The starting design is an 89-residue helical minibinder against 4-hydroxy-tetrahydrodipicolinate reductase, an enzyme of lysine biosynthesis, from the Bacteroidota/Chlorobiota group.

Target sequence: MNSSLPKIAIVGYGSMGREIEKAAIRRGFKVTDIFEIDNPIDERQKYNFDVAIDFTFPDSVIENIRKLSILRKNIVIGTTGWDAHTEEIKKYVKAHDIGLVYGSNFSVGMQMFFRIVEQTSKLLDKIENYDVSVHEIHHTRKKDSPSGTAKSLAEIILKNVNRKKKILEETVHGSIAPDMLHVTSSRVGEVTGTHTIMLDSDADSIELIHRAKNRSGFAHGALLATEWIQGKKGFHDFKDVMSDLWNKV

Starting binder sequence: MGSEEELKELLEEVRELFKDYMGKEELEEFMEKLVEIYEEAKRKGDIEEGKRLMLRLVYDMLDEYRDLDDEDFIKAASELMKLVRDFFN

Predicted starting complex, target first:
């Protein structure tokens, strides 16, 4: 097995870039370059990294990808908000024959949680005496409700549990029809994010809980993608990367 | 570099985009720092340094409030970055 880890560059040195650096060093990666406003990527220079990991913003990520593509470096993109430029990015990837992994959620723990909920949902479809609900808790500054993650979890349940037909997101002041999936939200203090799937029957209850502690989960996912893209080319979604790895378990 | 009137327009957009993400006092402090950078850049005639410092301040603020699971935040961040770059063009 290849024991040589790719050398990495970090693009964007905010809190996420610092988490990536910290996780990379702990896992034995060499971080050869850190690119940020005061040290921009220069596509005319020669660099000694194999993969660049970008956690910046939509305004800068397209130009970063263009430059990295010219440099013929593989790319891991945690930056979102560039959907309108997808075809342009695919052209850079193809033209320069590089590998790129993108994702809106590089949390390995959350990706595992999605898989657990999917498998649990398939069982629930066959075990009809259990009801199911979704609850999420976030800090008071979070504007969207329910969270995007809670909506994703709810969609997994709706897809796999036939007796659930639609999502109910509101506080209910009466009874709930059996075919509704109740998805509820709380906003309190500084909670980083907790998602709970509650299964309940007349005999027992089961709770599946994911608690985000910090952003380190995203860093681990980005590094996993960095290892995965070695020797590969093309434009890849992190969800497919995770599916690929799980199919080998 | 934009005018003082264009700076006031930029600051109003910052307020509208981020009033639901930042506390009132924090938002005013951020906007005051933007003004300070503009005034210093104008006084020294150093437009590129002003642009660099303003983008740095904006990136640090966006990074602090980043919510990867919030599409509305991502759209607001994209708009702010565009406004700042346009201000210096």
């Amino acid at each position: 097995m290849n024991s040589s880890l790719p050398k990495i560059a970090i693009v964007g040195y905010g809190s996420m870039g610092r988490e990536i650096e910290k996780a990379a060093i702990r896992r034995g990666f060499k971080v050869t370059d850190i690119f940020e406003i005061d040290n921009p990527i220069d596509e005319r220079q020669k660099y000694n990294f194999d993969v660049a990991i970008d956690f910046t913003f939509p305004d800068s990520v397209i130009e970063n990808i263009r430059k990295l593509s010219i440099l013929r470096k593989n790319i891991v993109i945690g930056t979102t908000g560039w959907d309108a430029h997808t075809e342009e990015i695919k052209k850079y990837v193809k033209a320069h024959d590089i590998g790129l992994v993108y994702g809106s959620n590089f949390s390995v723990g959350m990706q595992m949680f999605f898989r657990i909920v999917e498998q649990t949902s398939k069982l629930l479809d066959k075990i009809e005496n259990y009801d199911v609900s979704v609850h999420e808790i976030h800090h008071t500054r979070k504007k969207d409700s329910p969270s995007g993650t809670a909506k994703s979890l709810a969609e997994i349940i709706l897809k796999n549990v036939n007796r659930k037909k639609k999502i109910l997101e509101e506080t209910v002041h009466g009874s709930i029809a059996p075919d509704m999936l109740h998805v509820t939200s709380s906003r309190v203090g500084e909670v980083t994010g907790t998602h709970t799937i509650m299964l309940d029957s007349d005999a027992d209850s089961i709770e599946l809980i994911h608690r985000a502690k910090n952003r380190s989960g995203f860093a681990h996912g980005a590094l996993l993608a960095t290892e995965w893209i070695q020797g590969k080319k093309g434009f890849h979604d992190f969800k497919d990367v995770m599916s690929d790895l799980w199919n080998k378990v | 570099m934009g005018s003082e009137e264009e700076l006031k327009e930029l600051l109003e957009e910052v307020r509208e985009l981020f009033k639901d993400y930042m506390g009132k006092e924090e938002l005013e402090e951020f906007m005051e720092k933007l003004v300070e950078i503009y005034e210093e850049a104008k006084r020294k005639g150093d437009i590129e340094e002003g642009k660099r410092l303003m983008l740095r301040l904006v990136y640090d603020m966006l990074d602090e409030y980043r919510d990867l699971d919030d599409e509305d935040f991502i759209k607001a961040a994209s708009e702010l970055m565009k406004l700042v770059r346009d201000f210096f063009n």

The binder's third helix lies across target Gly14, Ser15, Ile37 and Phe57, while its fourth runs past target Phe57, Pro58 and Asp59. The loop between them reaches target Lys142, Thr149 and Phe218, and the first helix touches target Lys143. All structures and binding effects here are model predictions, so experiments could show something different. Each variant makes one mutation in the binder, on the best design so far.

## Leucine at 56

Binder Arg56, on the third helix, forms salt bridges with target Glu36 and Asp38. What happens with leucine in place of Arg56?

Prediction: The variant scores about level with the starting design and is not kept. Leucine gives up both salt bridges and rests against target Ile37, a nonpolar contact that may offset the loss.

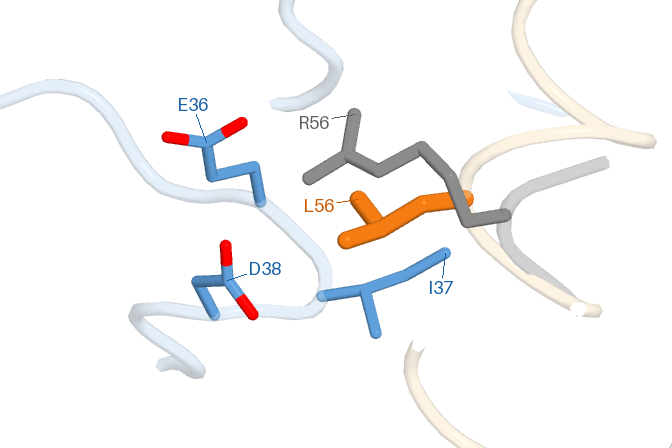
Leucine (orange) in place of Arg56 (gray), with target Glu36, Ile37 and Asp38 in blue. These views use one predicted model apiece and draw its polar contacts as dashes; the text counts only contacts that most of the models share.

## Lysine at 55

Binder Leu55 only grazes target Ile37. What does lysine in place of Leu55 do?

Prediction: Predicted binding is essentially unchanged, and leucine stays. The lysine just brushes target Ile37 and Asp59, probably too loosely for its charge to matter.

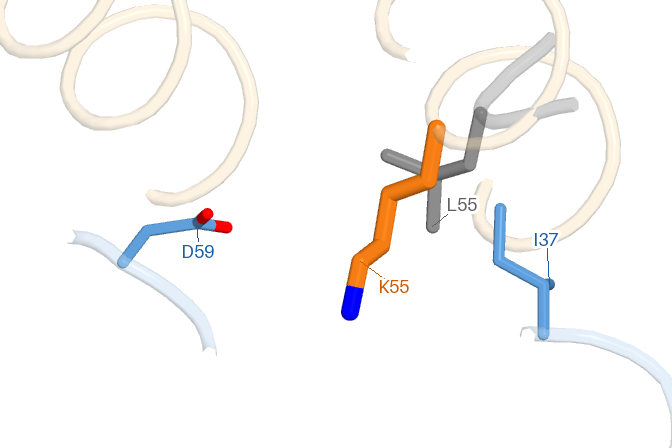
Lysine in place of Leu55, near target Ile37 and Asp59.

## Tryptophan at 59

Binder Tyr59, on the third helix, leans on target Ile37. How does tryptophan in place of Tyr59 fare?

Prediction: It scores above the starting design and becomes the best design so far. Tryptophan keeps the contact with target Ile37 and extends to target Gly12, Tyr13, Gly14, Thr56 and Phe57. Glycines leave the backbone exposed, so the broader ring likely gains by covering a surface that tyrosine cannot span.

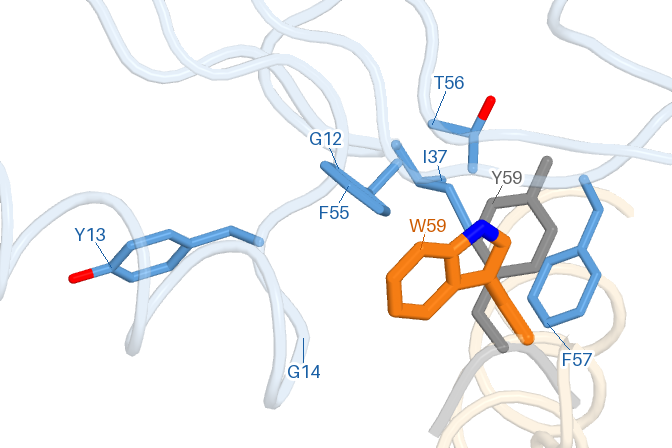
Tryptophan in place of Tyr59, among target Gly12, Tyr13, Gly14, Ile37 and Phe57.

## Glutamine at 63

Binder Asp63, a helical turn further on, touches target Gly14 and hydrogen bonds to the backbone and side chain of target Ser15. What follows from glutamine in place of Asp63?

Prediction: This variant is less likely to bind, by the model, and is dropped. Glutamine lies against target Gly14 and Phe57 but makes neither hydrogen bond. A short carboxylate appears better suited to the serine's backbone amide and hydroxyl.

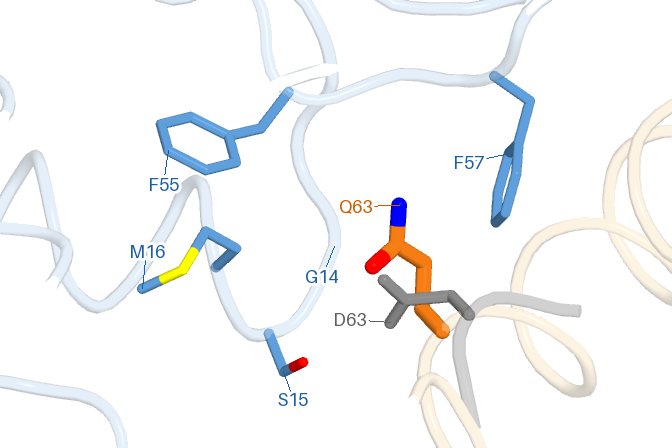
Glutamine in place of Asp63, beside target Gly14, Ser15 and Phe57.

## Methionine at 56

Binder Arg56 still pairs with target Glu36 and Asp38. What is the effect of methionine in place of Arg56?

Prediction: Predicted binding is reduced, so arginine remains. Methionine touches target Ile37 and Asp38, apparently without repaying the lost salt bridges. Leucine loses them at no clear cost in the Tyr59 design, and the contacts do not explain the difference.

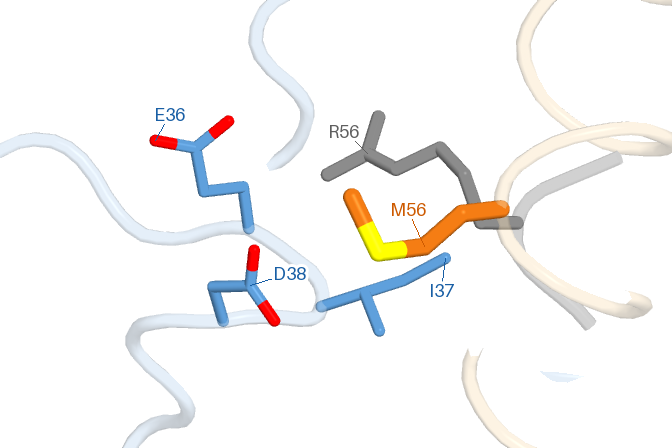
Methionine in place of Arg56, with target Glu36, Ile37 and Asp38.

## Glutamate at 62

Binder Leu62, on the third helix, sits against target Phe57. How does the complex respond to glutamate in place of Leu62?

Prediction: The mutation is predicted to destabilize the complex greatly and is discarded. Glutamate still meets the ring, but binder Arg66 loses its contacts with target Thr56 and Phe57. Holding a carboxylate against a nonpolar ring, partly away from water, is probably costly.

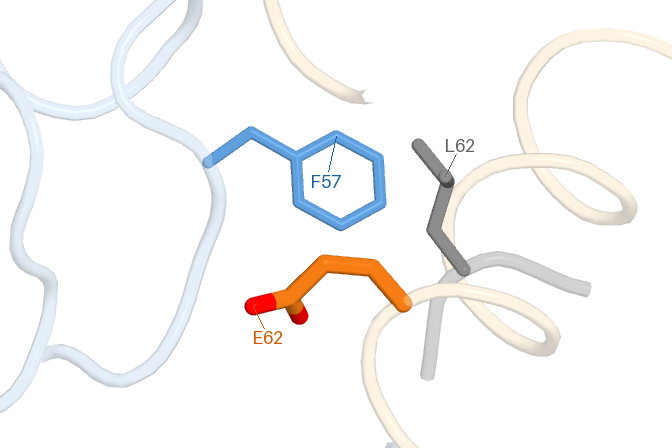
Glutamate in place of Leu62, next to target Phe57.

## Tyrosine at 63

Binder Asp63 bonds to target Ser15 alongside target Gly14. What comes of tyrosine in place of Asp63?

Prediction: The variant scores far below the best design so far, and aspartate is retained. The model cannot place this binder reliably, so its contacts are unknown. A bulky ring may not fit where aspartate approaches the target backbone.

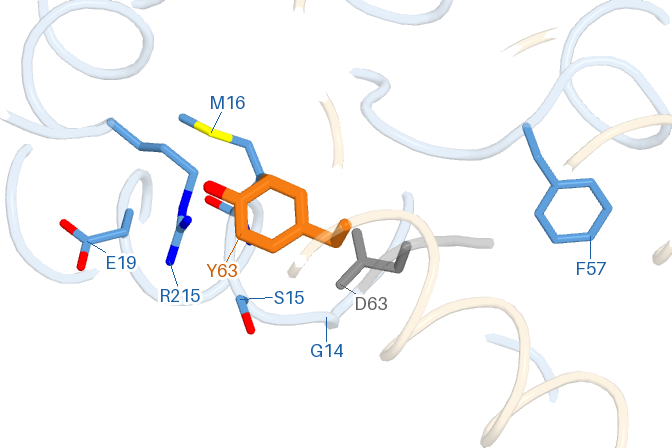
Tyrosine in place of Asp63, with target Gly14, Ser15, Met16 and Arg215.

## Tryptophan at 74

Binder Ile74, on the fourth helix, rests on target Pro58. What about tryptophan in place of Ile74?

Prediction: By the model, this variant is far less likely to bind, and it is set aside. No dependable bound arrangement emerges. One possibility is that the space beside the proline is too tight for a double ring.

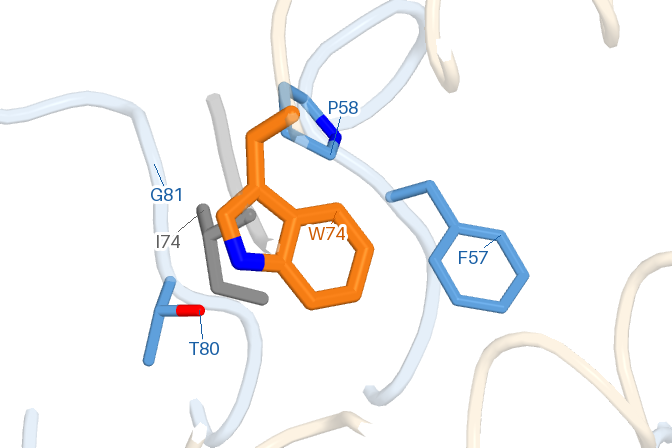
Tryptophan in place of Ile74, with target Phe57, Pro58, Thr80 and Gly81.

## Glutamine at 62

Binder Leu62 offers target Phe57 a nonpolar surface. How does uncharged glutamine in place of Leu62 compare?

Prediction: It scores below the best design so far and is not adopted. Glutamine keeps the contact with target Phe57, but binder Trp59 leaves target Ile37, and binder Asp67 loses its salt bridge to target Lys142. Polarity seems unwelcome here even without a charge.

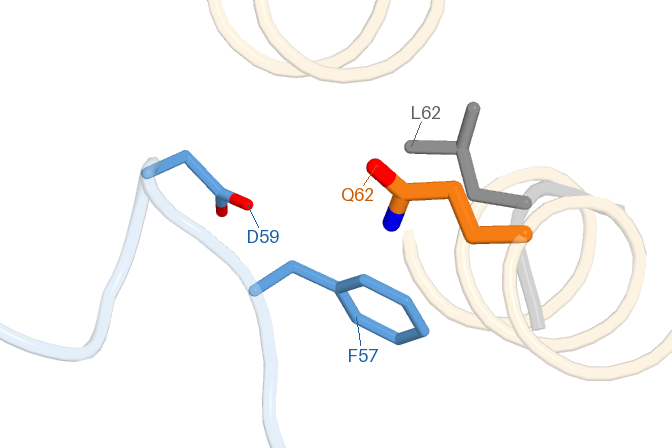
Glutamine in place of Leu62, near target Phe57 and Asp59.

## Aspartate at 62

Aspartate resembles binder Leu62 in shape. Given that leucine's contact with target Phe57, what does aspartate in place of Leu62 do?

Prediction: The mutation is predicted to destabilize the complex, so leucine stays. Aspartate hardly reaches the ring. All three polar replacements point to a need for hydrophobic contact, though they leave open why glutamate costs the most.

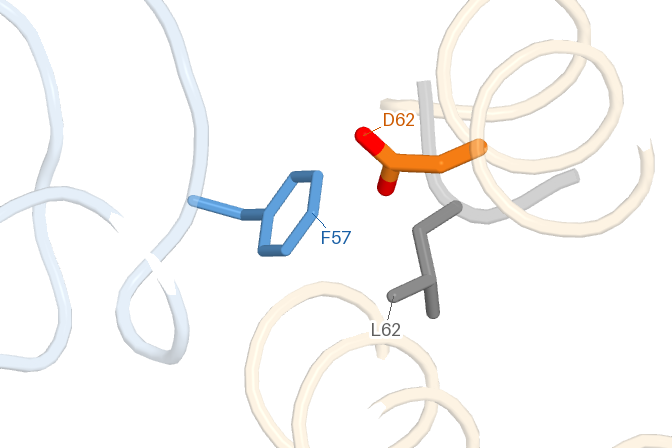
Aspartate in place of Leu62, beside target Phe57.

## Isoleucine at 63

Binder Asp63 meets target Gly14 and hydrogen bonds with target Ser15. Where does isoleucine in place of Asp63 leave the design?

Prediction: Predicted binding is sharply reduced, and the mutation is dropped. The binder's placement is too uncertain to read contacts from. Isoleucine's side chain cannot hydrogen bond, and the results at this position together suggest that the target loop prefers a small acceptor.

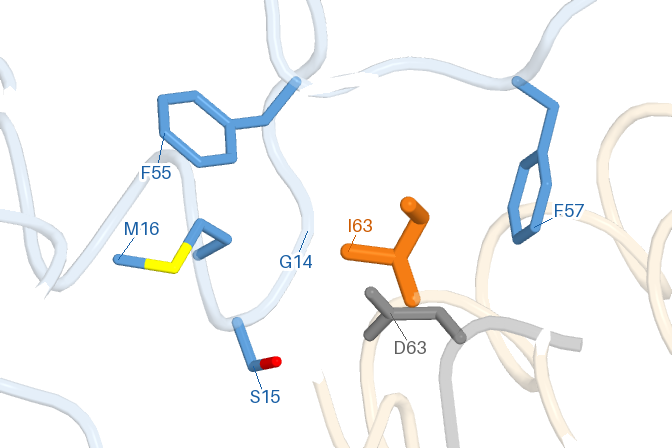
Isoleucine in place of Asp63, with target Gly14, Ser15, Met16 and Phe57.

## Isoleucine at 68

Binder Leu68, in the loop after the third helix, touches target Phe55 in the best design so far. What results from isoleucine in place of Leu68?

Prediction: Predicted binding is improved, and the mutation is carried forward with Trp59. Isoleucine settles against target Phe218, and its backbone hydrogen bonds to target Thr80. Binder Asp69 also regains a hydrogen bond to target Thr149. Branching closer to the backbone may seat the loop better while keeping the position hydrophobic.

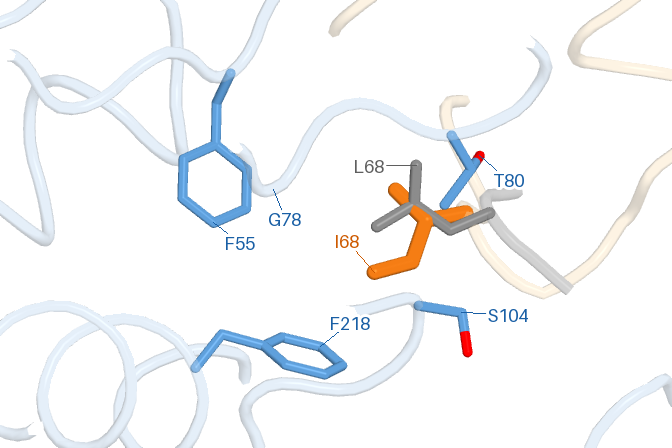
Isoleucine in place of Leu68, among target Phe55, Thr80 and Phe218.

## Glutamine at 64

Binder Glu64, late in the third helix, makes only glancing contact with target Arg215. Does glutamine in place of Glu64 matter?

Prediction: The variant is about as likely to bind as before, by the model, and is not kept. Glutamine finds no lasting partner on the target, suggesting that this position contributes little.

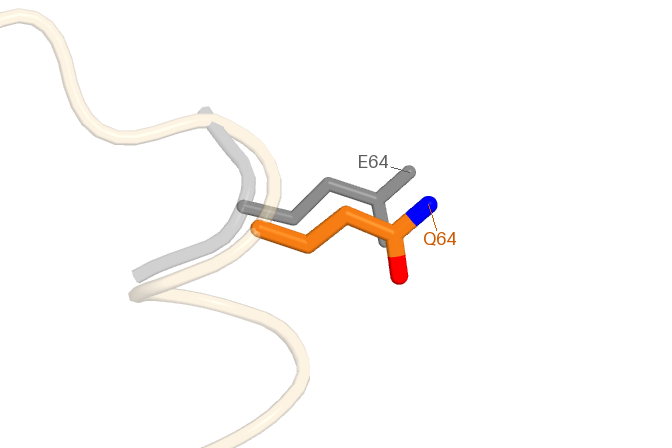
Glutamine in place of Glu64, with no target residue near enough to show.

## Serine at 59

Binder Trp59 covers target Gly12, Tyr13, Gly14, Ile37, Thr56 and Phe57. What happens with serine in place of Trp59?

Prediction: The variant scores far below the best design so far, so tryptophan remains. Serine has no consistent contact with the target, and binder Tyr21 and Asp70 lose contacts with target Arg141 and Lys143, respectively. The order of serine, tyrosine and tryptophan suggests that broad coverage is what counts here.

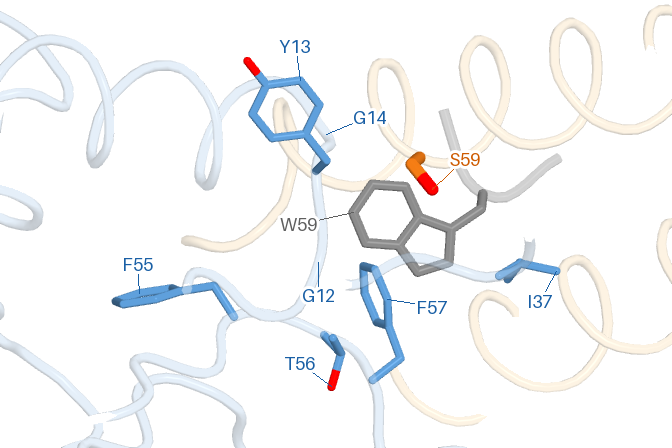
Serine in place of Trp59, with target Gly12, Tyr13, Gly14, Ile37 and Phe57.

## Lysine at 81

Binder Met81, on the fourth helix, lies against target Asp59. How does lysine in place of Met81 fare?

Prediction: It is predicted to destabilize the complex severely and is discarded. Although lysine could in principle pair with the aspartate, the model finds no convincing way to seat the binder. Methionine may supply nonpolar packing that a charged side chain cannot replace.

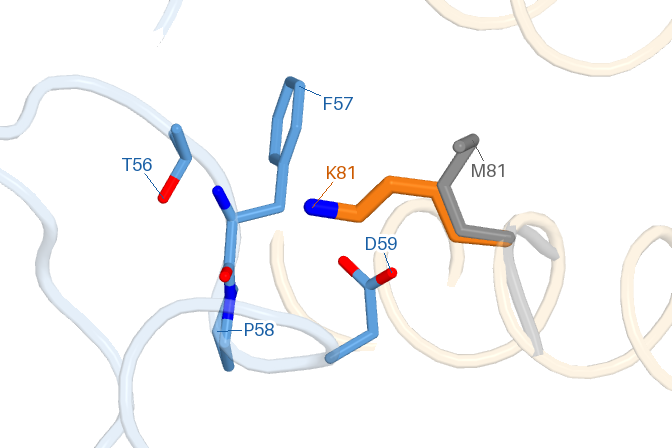
Lysine in place of Met81, overlaid on the earlier design's pose, with target Phe57, Pro58 and Asp59.

## Leucine at 69

Binder Asp69, in the loop, hydrogen bonds to the backbone of target Gly148 and Thr149 and to that threonine's side chain. What is the effect of leucine in place of Asp69?

Prediction: Binding becomes much less likely, by the model, and aspartate stays. Leucine holds no stable contact, and more distant links go too, including the salt bridge from binder Asp20 to target Lys143. These two hydrogen-bonded target residues lie at the start of a helix, where free backbone amides suit a carboxylate, so Asp69 probably anchors the loop.

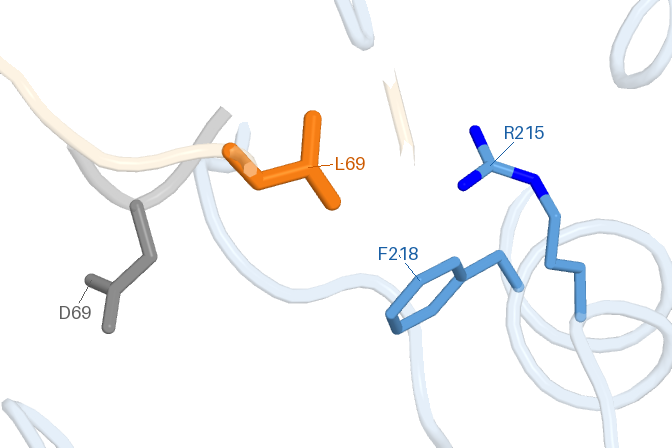
Leucine in place of Asp69, with the old binder overlaid on the new pose and target Arg215 and Phe218 shown.

## Glycine at 78

Binder Ser78, on the fourth helix, touches target Pro58 and hydrogen bonds to the backbone of target Asp59. What does glycine in place of Ser78 do?

Prediction: The mutation is predicted to stabilize the complex and joins Trp59 and Ile68. Glycine only skims target Phe57, Pro58 and Asp59, but binder Ile68 now reaches target Met16, and binder Lys75 meets target Gly81. Removing the side chain may let the helix settle differently, since glycine's own contacts do not explain the gain.

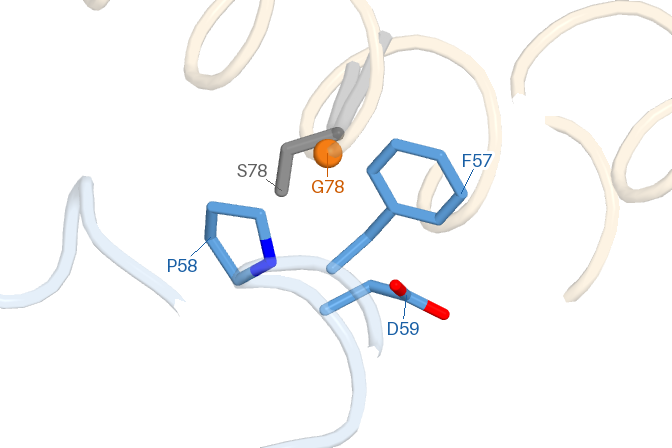
Glycine in place of Ser78, facing target Phe57, Pro58 and Asp59.

## Tyrosine at 71

Binder Glu71, at the start of the fourth helix, now sits near the like charge of target Asp83. What comes of tyrosine in place of Glu71?

Prediction: Predicted binding is about unchanged, and glutamate is retained. Tyrosine removes the like-charge pairing, touches target Ser104 and Gly148, and hydrogen bonds through its backbone to target Asp144. Binder Lys75 loses target Gly81, however, so gains and losses may cancel.

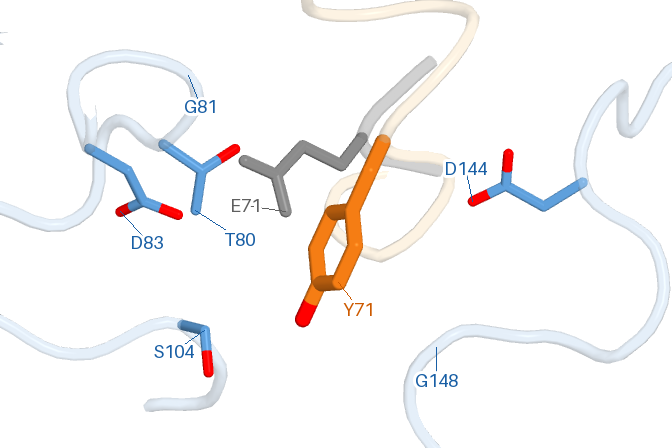
Tyrosine in place of Glu71, with target Asp83, Ser104, Asp144 and Gly148.

## The final design and the target's preferences

The best design overall has tryptophan in place of Tyr59, isoleucine in place of Leu68 and glycine in place of Ser78. It scores far above the starting design, and the model is confident in its interface.

Final binder sequence: MGSEEELKELLEEVRELFKDYMGKEELEEFMEKLVEIYEEAKRKGDIEEGKRLMLRLVWDMLDEYRDIDDEDFIKAAGELMKLVRDFFN

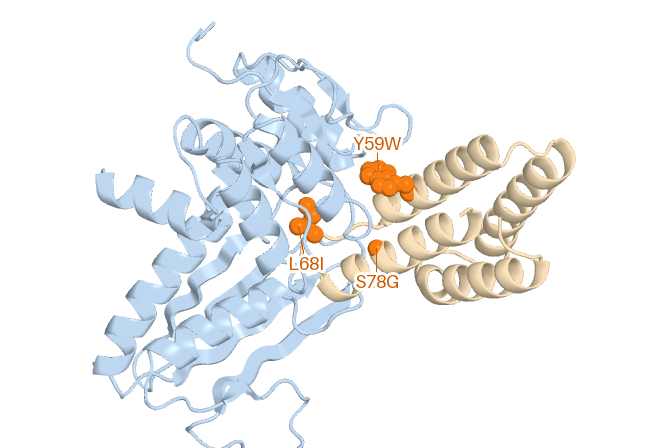
The final complex, with the target in pale blue, the binder in pale orange and the side chains that differ from the start as orange spheres.

The predictions favor a binder that covers the target's nonpolar surfaces with well-fitted side chains. These are a broad aromatic at binder position 59 over target Gly12 to Gly14, leucine at binder position 62 against target Phe57, and isoleucine at binder position 68 among target Met16, Phe55 and Phe218. They also favor aspartates at binder positions 63 and 69, hydrogen bonded to the backbone of target Ser15 and Thr149. Facing target Pro58 and Asp59, the preferred binder residues are Ile74, Gly78 and Met81. Binder Arg56 suits target Glu36 and Asp38, though the evidence that its salt bridges are needed is mixed.

The model disfavors polar residues at binder position 62, serine at 59, methionine at 56, tryptophan at 74, lysine at 81 and every tested replacement of the aspartates at 63 and 69. Binder positions 55, 64 and 71 each tolerate the one mutation tried, with no clear predicted gain.